# Side-chain substitutions in a minibinder against a *Vibrio* epimerase

The target is a dTDP-4-dehydrorhamnose 3,5-epimerase family protein from *Vibrio aestuarianus*.

Target sequence: MQIKKTKFEGLFIIKMNAFEDDRGSLTKFWLKNDLSEVMSECEEAYFSYSKSKTFRGLHYQSAGKAQGKYIVCVNGNVLDVAVDLRPNSATFGEVFLYDLCENSKEALYIPEGFAHGFYSYTKSIVLNLSNSKYSPGDELCFLWSSISALNNLDVQNISAKDTNGLILREYLNEISNSRS

Starting minibinder sequence: DRLRRLVRRAGKPRSREEFVNLLMFLRMVERQRAGARARGEDPEAYLATLGYSPRQQELLRAYLAAQ

Predicted starting complex, target first:
Amino acid sequence: MQIKKTKFEGLFIIKMNAFEDDRGSLTKFWLKNDLSEVMSECEEAYFSYSKSKTFRGLHYQSAGKAQGKYIVCVNGNVLDVAVDLRPNSATFGEVFLYDLCENSKEALYIPEGFAHGFYSYTKSIVLNLSNSKYSPGDELCFLWSSISALNNLDVQNISAKDTNGLILREYLNEISNSRS
Amino acid sequence: DRLRRLVRRAGKPRSREEFVNLLMFLRMVERQRAGARARGEDPEAYLATLGYSPRQQELLRAYLAAQ
């Protein structure tokens, strides 16, 4: 597996190996020894099915319950979205956008301290490995449309919880004030 | 401003980061309640479905009592 760095410290794009023949392909999406520097353990694994034009997120679990997530689009096509909420990060408040599809043979690692979500362009199945369990009582939700880069998305399916999330700028302002 | 005072008194945060997270939790509660009302739903019944922690539930009770 090949690990590509981004400008976001600890956020990686992983190039997976696929083996192809006349029957189709086999992709090893996670190898412990290759990925030990990315995510050392997995506490929870799940996948989601999303109709086309669905937004899920953005979700953030606070310190003590913070999540690193390994993301694979096993079917379909999504726009993956992450926001750096780490107060001392050089990329604090910046937005990471990346297209994942079943054919790209790519995975993302979103480190602890990010808000995370995605938009499905088409019907999509997204696989998640996390180094921390989901804790709804420690989760903040951010409204996707409060991120200007996303304002042109045609979102047709979204949960009530995600529709009524926080405005990102308000959170960023509060965190910035706490550092001064 | 009233939310900040409530967080200090009822949330009893032990750090600046904890203060911000509790404050933003209450602001999220306000948005979730407004959304439930716009959908014609009972806001308190809707909030009960969201699985808040015991500490968040205690702070939420103090918030609702102050309305």

Every structure and binding outcome here is a computed prediction, not a measurement.

## Step 1: R16L/M28I/G35S

The starting design is the first lead. On its second helix, R16 rests against target S178, M28 lies on target L140, C141 and L166, and G35 grazes target N164.

For this variant, predicted affinity falls sharply. No reliable binding pose emerges, so contacts cannot explain the loss. Branched isoleucine may fit the hydrophobic patch less well than flexible methionine.

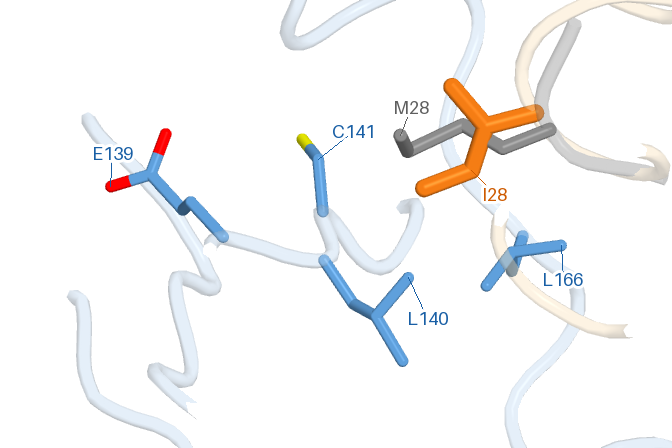
M28I overlaid on the lead's pose near target L140, C141 and L166, with the old side chain gray, the new one orange and target residues blue. Here and below, any dashes link polar atoms that lie close in one sampled model; the discussion ignores those that don't recur across predictions.

## Step 2: R31Y/R39Q

Binder R31, in helix 2, lies along target L166 and I167 and forms a salt bridge with E170. Binder R39 only brushes target A160 and N164.

The modelled hold on the target is weaker. Y31 keeps the packing but offers target E170 only a hydrogen bond, while Q39 stays peripheral. Binder R27 loses its salt bridge and Y46 its contacts, so reduced charge pairing probably contributes.

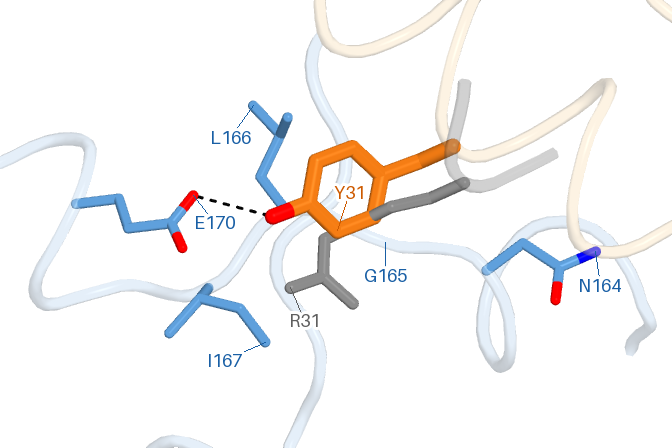
R31Y beside target L166, I167 and E170.

## Step 3: N21A/R39A/L50D

Binder N21 skims target S62, L140 and Y171. R39 is marginal, and L50, in helix 3, has no lasting contact.

These substitutions are predicted to hinder binding severely. A21 meets target L140, while A39 and D50 engage nothing steadily. The pose shifts, taking binder M28 off target L140 and C141 and binder L23 off E174. Lost hydrophobic packing may explain the result.

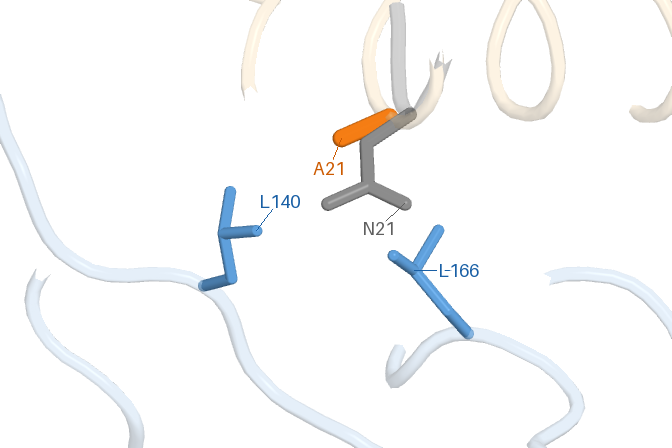
N21A near target L140 and L166, with the old binder overlaid on the new pose.

## Step 4: Q32K/Y52A/S53D

Binder Q32, in helix 2, hydrogen-bonds to the backbone of target K161 and N164. In the binder's loop, Y52 grazes target G137 and S53 rests on it.

With these installed, the design is expected to be a far inferior binder. It has no dependable pose, leaving the cause uncertain. Lysine may not reproduce glutamine's backbone bonds, and D53 could be repelled by target D138.

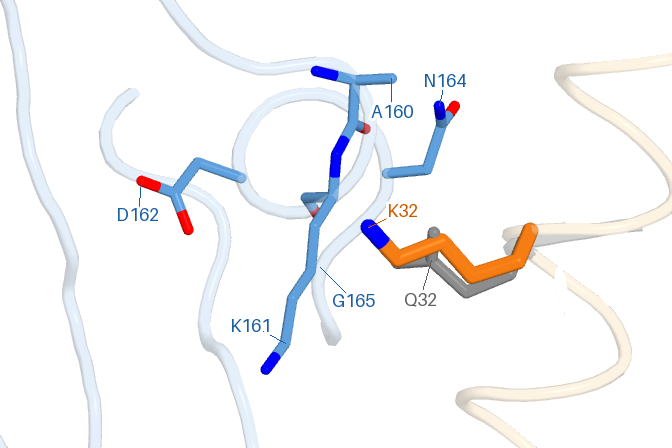
Q32K overlaid on the lead's pose near target K161 and N164.

## Step 5: R27E/Y46N

Binder R27, in helix 2, forms a salt bridge with target E174. Y46, in helix 3, covers target A160 and hydrogen-bonds to the K161 backbone.

Computed binding is much weaker than that of the current lead. E27 places a negative charge near target E170, and N46 makes no steady contact. Binder S53 and Q56 also leave target G137. Charge repulsion and the missing ring are both plausible causes.

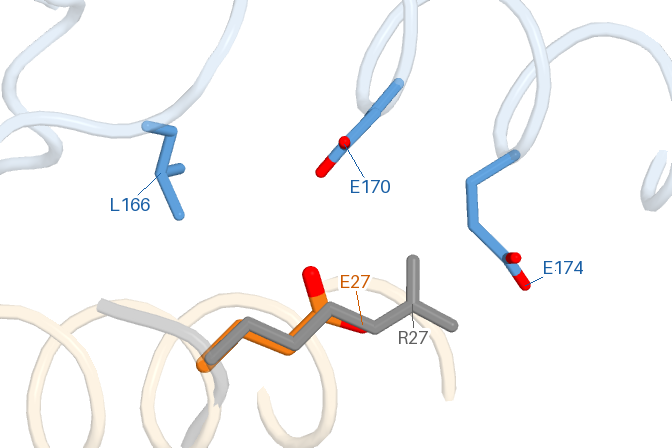
R27E near target E170 and E174.

## Step 6: Q32W/Y46F/S53R

Binder Q32 and Y46 both hydrogen-bond to the target's K161 backbone, with Q32 also bonding to N164. Binder S53 sits against target G137.

Predicted affinity falls. W32 keeps the bond to K161 but not to N164, and F46 still covers A160 but has no hydroxyl to bond with. R53 barely reaches the target loop. This exposed backbone seems to reward polar partners more than bulk.

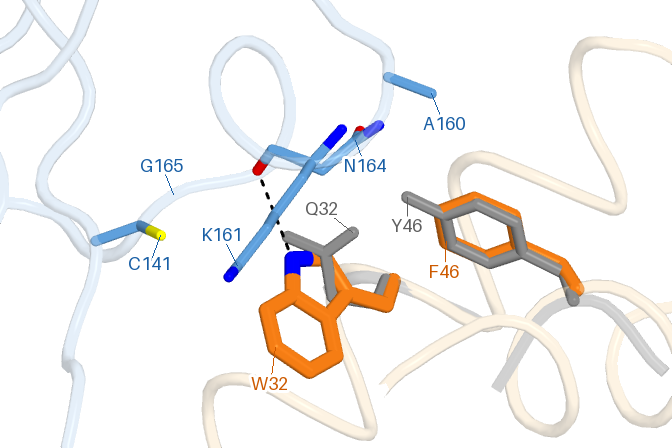
Q32W and Y46F near target A160, K161 and N164.

## Step 7: F25I/R31A/L50F

Binder F25, in helix 2, brushes target L140, and L50 has no steady partner. R31 spans target L166, I167 and E170.

The binder's computed hold is weaker. I25 remains marginal and F50 gains packing on target P136 and G137, but A31 gives up arginine's packing and salt bridge. Binder Y46 also disengages. The added aromatic contact apparently cannot repay these losses.

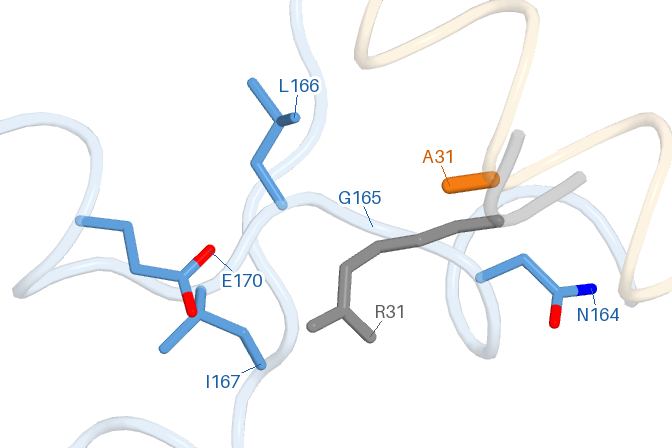
R31A near target N164, L166, I167 and E170.

## Step 8: R16Y/Q56D

Binder R16 leans on target S178. Q56, in helix 4, touches target G137 and hydrogen-bonds to its backbone.

The pair is predicted to help binding, and the variant becomes the current lead. Y16 hydrogen-bonds to the backbone of target E174 and lies across I175, N177 and S178. Binder E17 and N21 settle against target P87 and S62, respectively. Since D56 makes no lasting contact, tyrosine is the likelier source of the gain, though it is not tested alone.

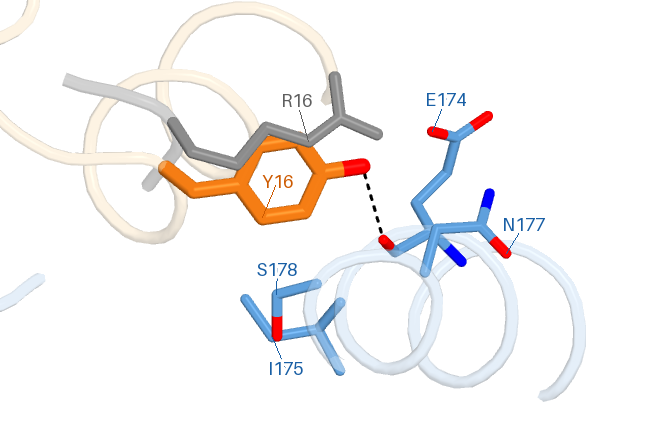
R16Y beside target E174, I175, N177 and S178.

## Step 9: R27Y/M28N/Y46N

Binder R27 pairs with target E174, M28 covers target L140, C141 and L166, and Y46 engages target A160 and K161.

The result is expected to be a much inferior binder, and it adopts no trustworthy pose. Removing a charge, a hydrophobic side chain and an aromatic ring together probably weakens several anchors, but their shares cannot be separated.

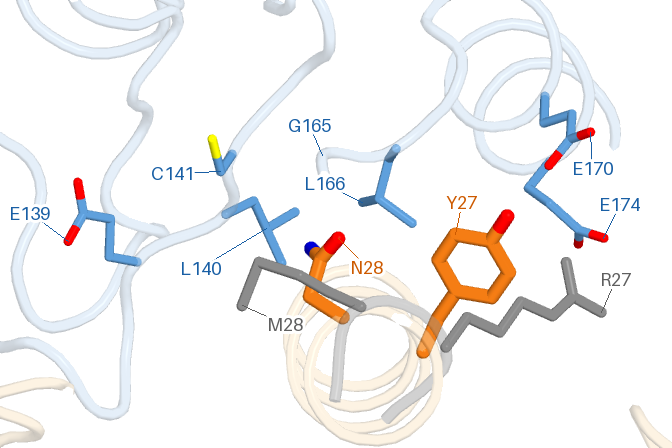
M28N and R27Y overlaid on the lead's pose near target L140, C141, L166 and E174.

## Step 10: V20Y/M24Q

In helix 2 of the current lead, V20 nestles against target Y171, E174 and I175. M24 contacts target L140, L166, E170 and Y171.

Modelled binding is far weaker than the lead's. With no reliable pose, any explanation is tentative. Tyrosine may be too large for valine's site, and glutamine brings a polar amide into largely hydrophobic surroundings.

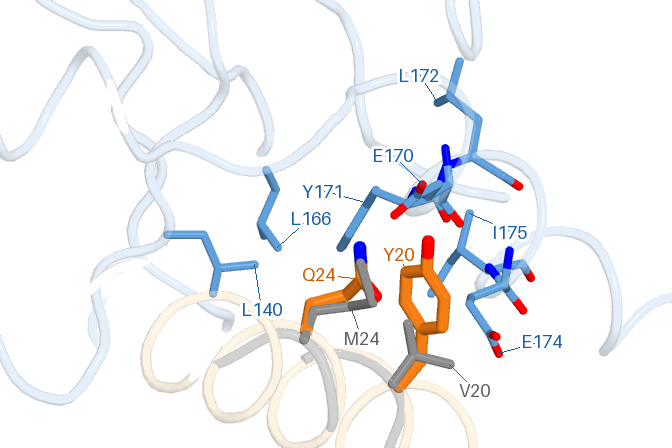
M24Q and V20Y overlaid on the lead's pose near target L140, L166, Y171 and I175.

## Step 11: M28Y/R31G/Y46F

Binder M28 occupies the hydrophobic patch, and Y46 engages target A160 and K161. R31 now hydrogen-bonds to the target's G165 backbone while lying along L166 and I167.

Predicted affinity drops steeply. Y28 retains methionine's partners, but G31 only grazes target N164 and F46 has no steady contact. These losses may matter more than the new ring, and glycine can also destabilize a helix.

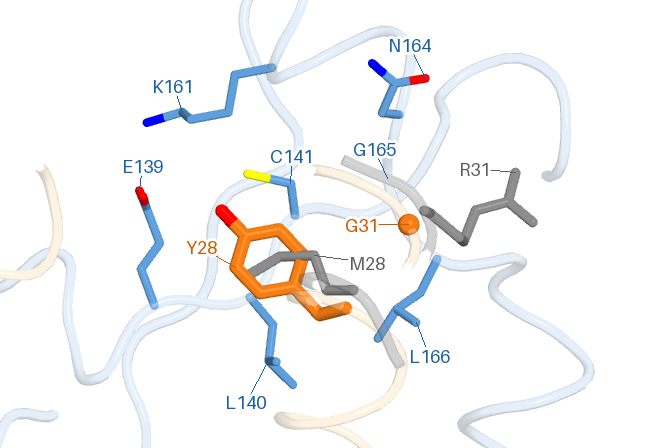
M28Y and R31G near target L140, C141, G165 and L166.

## Step 12: N21D/Y52F/D56R

Binder N21 touches target S62 and hydrogen-bonds to Y171. Y52 brushes target P136, and D56 has no steady partner.

The modelled hold is stronger, and this variant becomes the current lead, keeping Y16. R56 hydrogen-bonds to the backbone of target G137, D138 and E139, and binder S53 gains a backbone bond with G137. D21 stays on S62 without the Y171 bond, and F52 is marginal. Replacing a negative charge with a long, positive donor beside this acidic loop is the likeliest benefit.

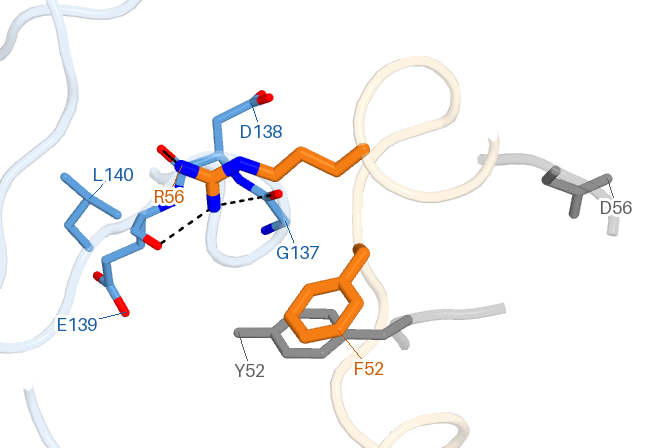
D56R and Y52F near target G137, D138 and E139, with the old binder overlaid on the new pose.

## Step 13: M24D/R56H

Binder M24 sits among target L140, L166, E170, Y171 and E174, while R56 grips the target's acidic loop.

These substitutions are predicted to hinder binding greatly, and no credible pose remains. Aspartate would put a negative charge among hydrophobic and acidic neighbours. Histidine lacks arginine's reach, but an earlier lead tolerates an unengaged residue 56, which makes M24D the stronger suspect.

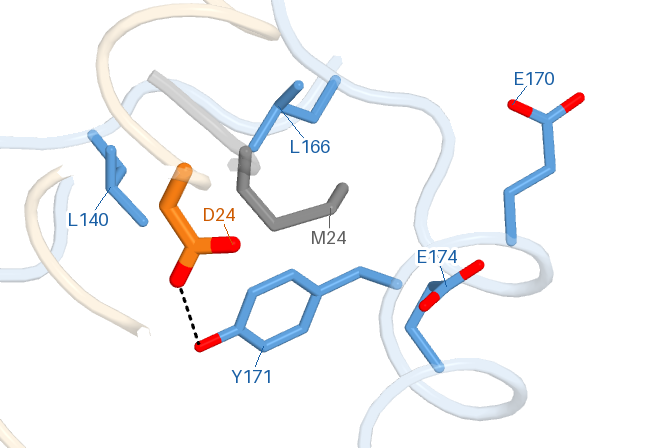
M24D among target L140, L166, E170, Y171 and E174.

## Step 14: D21E/M28Q

Binder D21 rests on target S62, and M28 on target L140, C141 and L166.

The variant is expected to be an inferior binder. E21 adds a hydrogen bond to S62, and Q28 bonds to the C141 backbone while still touching L140 and L166. However, binder Y16 leaves target I175 and binder M24 leaves E174. The new bonds may not cover the cost of burying polar groups.

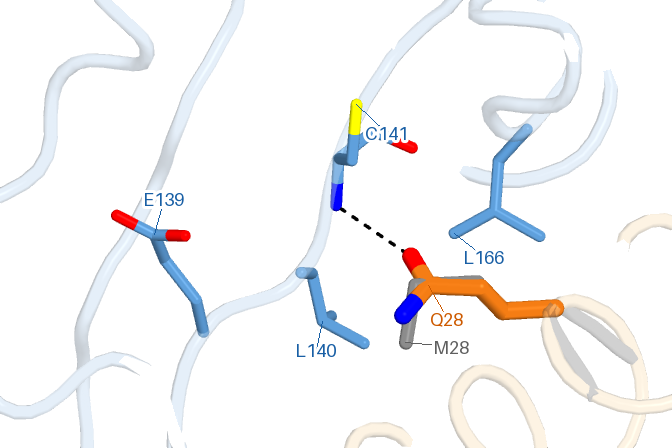
M28Q beside target L140, C141 and L166.

## Step 15: R39E/F52L

Both binder residues are peripheral, with R39 skimming target A160 and N164, and F52 skimming G137.

Computed binding is much weaker than the current lead's. E39 has no steady contact, while L52 settles on G137. Elsewhere, binder Y16, D21 and Y46 lose packing on target I175, S62 and A160, respectively. The local contacts do not explain so large a loss, and the effect may be indirect.

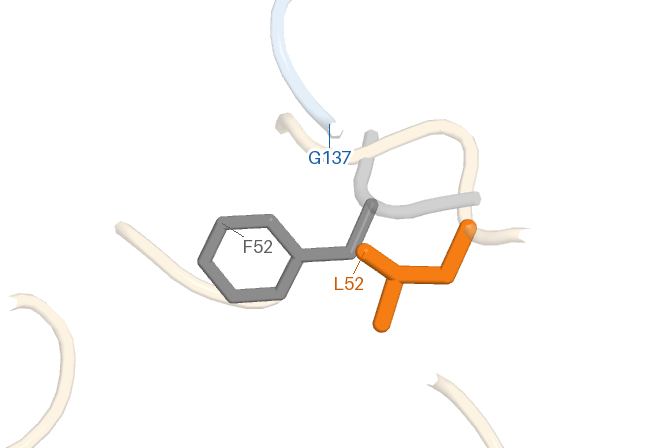
F52L near target G137, with the old binder overlaid on the new pose.

## Step 16: Y16F/G35A/S53T

Binder Y16 hydrogen-bonds to the target's E174 backbone and contacts I175 and S178 through S180. G35 grazes target N164, and S53 hydrogen-bonds to target G137 and D138.

Predicted affinity falls substantially. F16 keeps only I175 and S178, A35 presses on N164, and T53 touches G137 without serine's bonds. Losing hydrogen bonds at both sites is a likely cause, though crowding at position 35 could contribute.

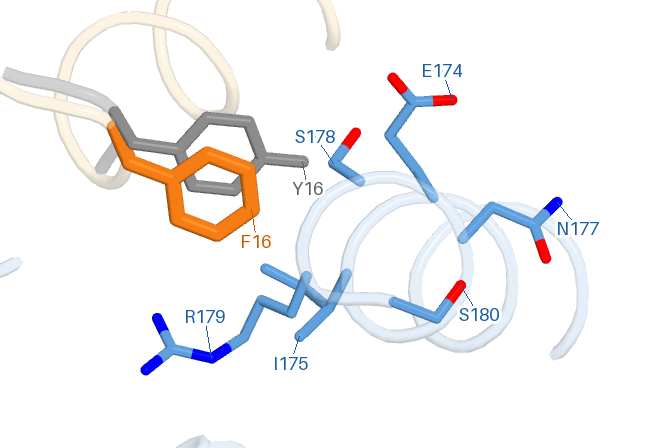
Y16F near target E174, I175 and S178 through S180.

## Step 17: L23G/F25R/F52Y

Binder L23, in helix 2, lies against target E174. F25 brushes target L140, and F52 brushes G137.

The binder's modelled hold is far weaker. R25 hydrogen-bonds to target S62 and the G137–E139 backbone, and Y52 bonds to G137. But G23 loses contact, binder Y16 releases target E174 and I175, and binder V20 leaves Y171. Gains at the loop apparently cannot offset a loosened grip on the target helix.

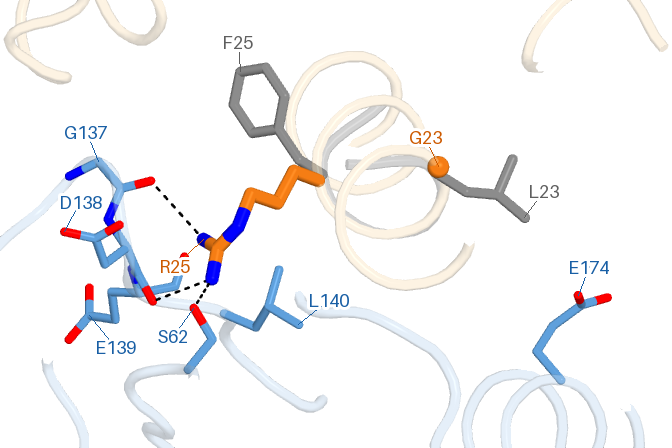
F25R and L23G near target S62, G137 through L140, and E174.

## What the target favors

The best design comes from step 12. It carries R16Y/N21D/Y52F/Q56R relative to the start, is predicted to bind far better, and has a confidently modelled interface.

Final sequence: DRLRRLVRRAGKPRSYEEFVDLLMFLRMVERQRAGARARGEDPEAYLATLGFSPRRQELLRAYLAAQ

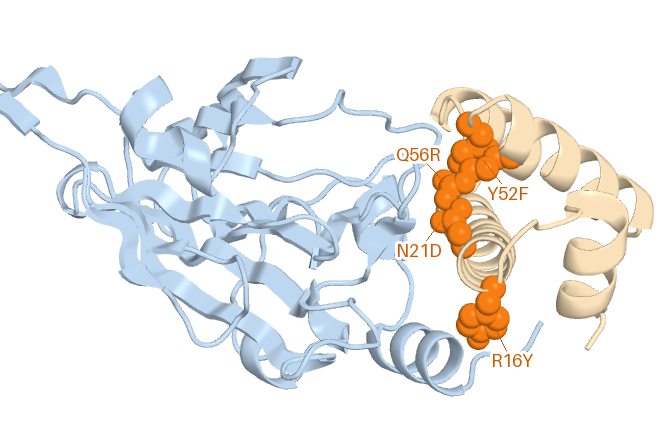
The final complex, with the target pale blue, the binder pale orange and side chains that differ from the start as orange spheres.

Because every step combines substitutions, preferences at single positions are inferences. The predictions favor a hydrophobic center on binder helix 2: compact V20 and L23 against the target helix bearing Y171 and E174, and flexible M24 and M28 over target L140, C141 and L166.

Around this center, they favor positive charge facing acidic groups. Binder R4 and R27 pair with target E174, R31 lies along L166 and I167 near E170, and R56 meets the G137–E139 loop. Exposed target backbone suits hydrogen-bond donors, namely binder Y16 at E174, Q32 at K161 and N164, and Y46 at K161. A small serine at binder position 53 also fits the acidic loop.

The predictions disfavor polar replacements for the central methionines, negative charge at binder positions 24 and 27, glycine at 23 or 31, and loss of the tyrosine hydroxyls at 16 and 46. They also disfavor extra peripheral contacts that come at the expense of these anchors.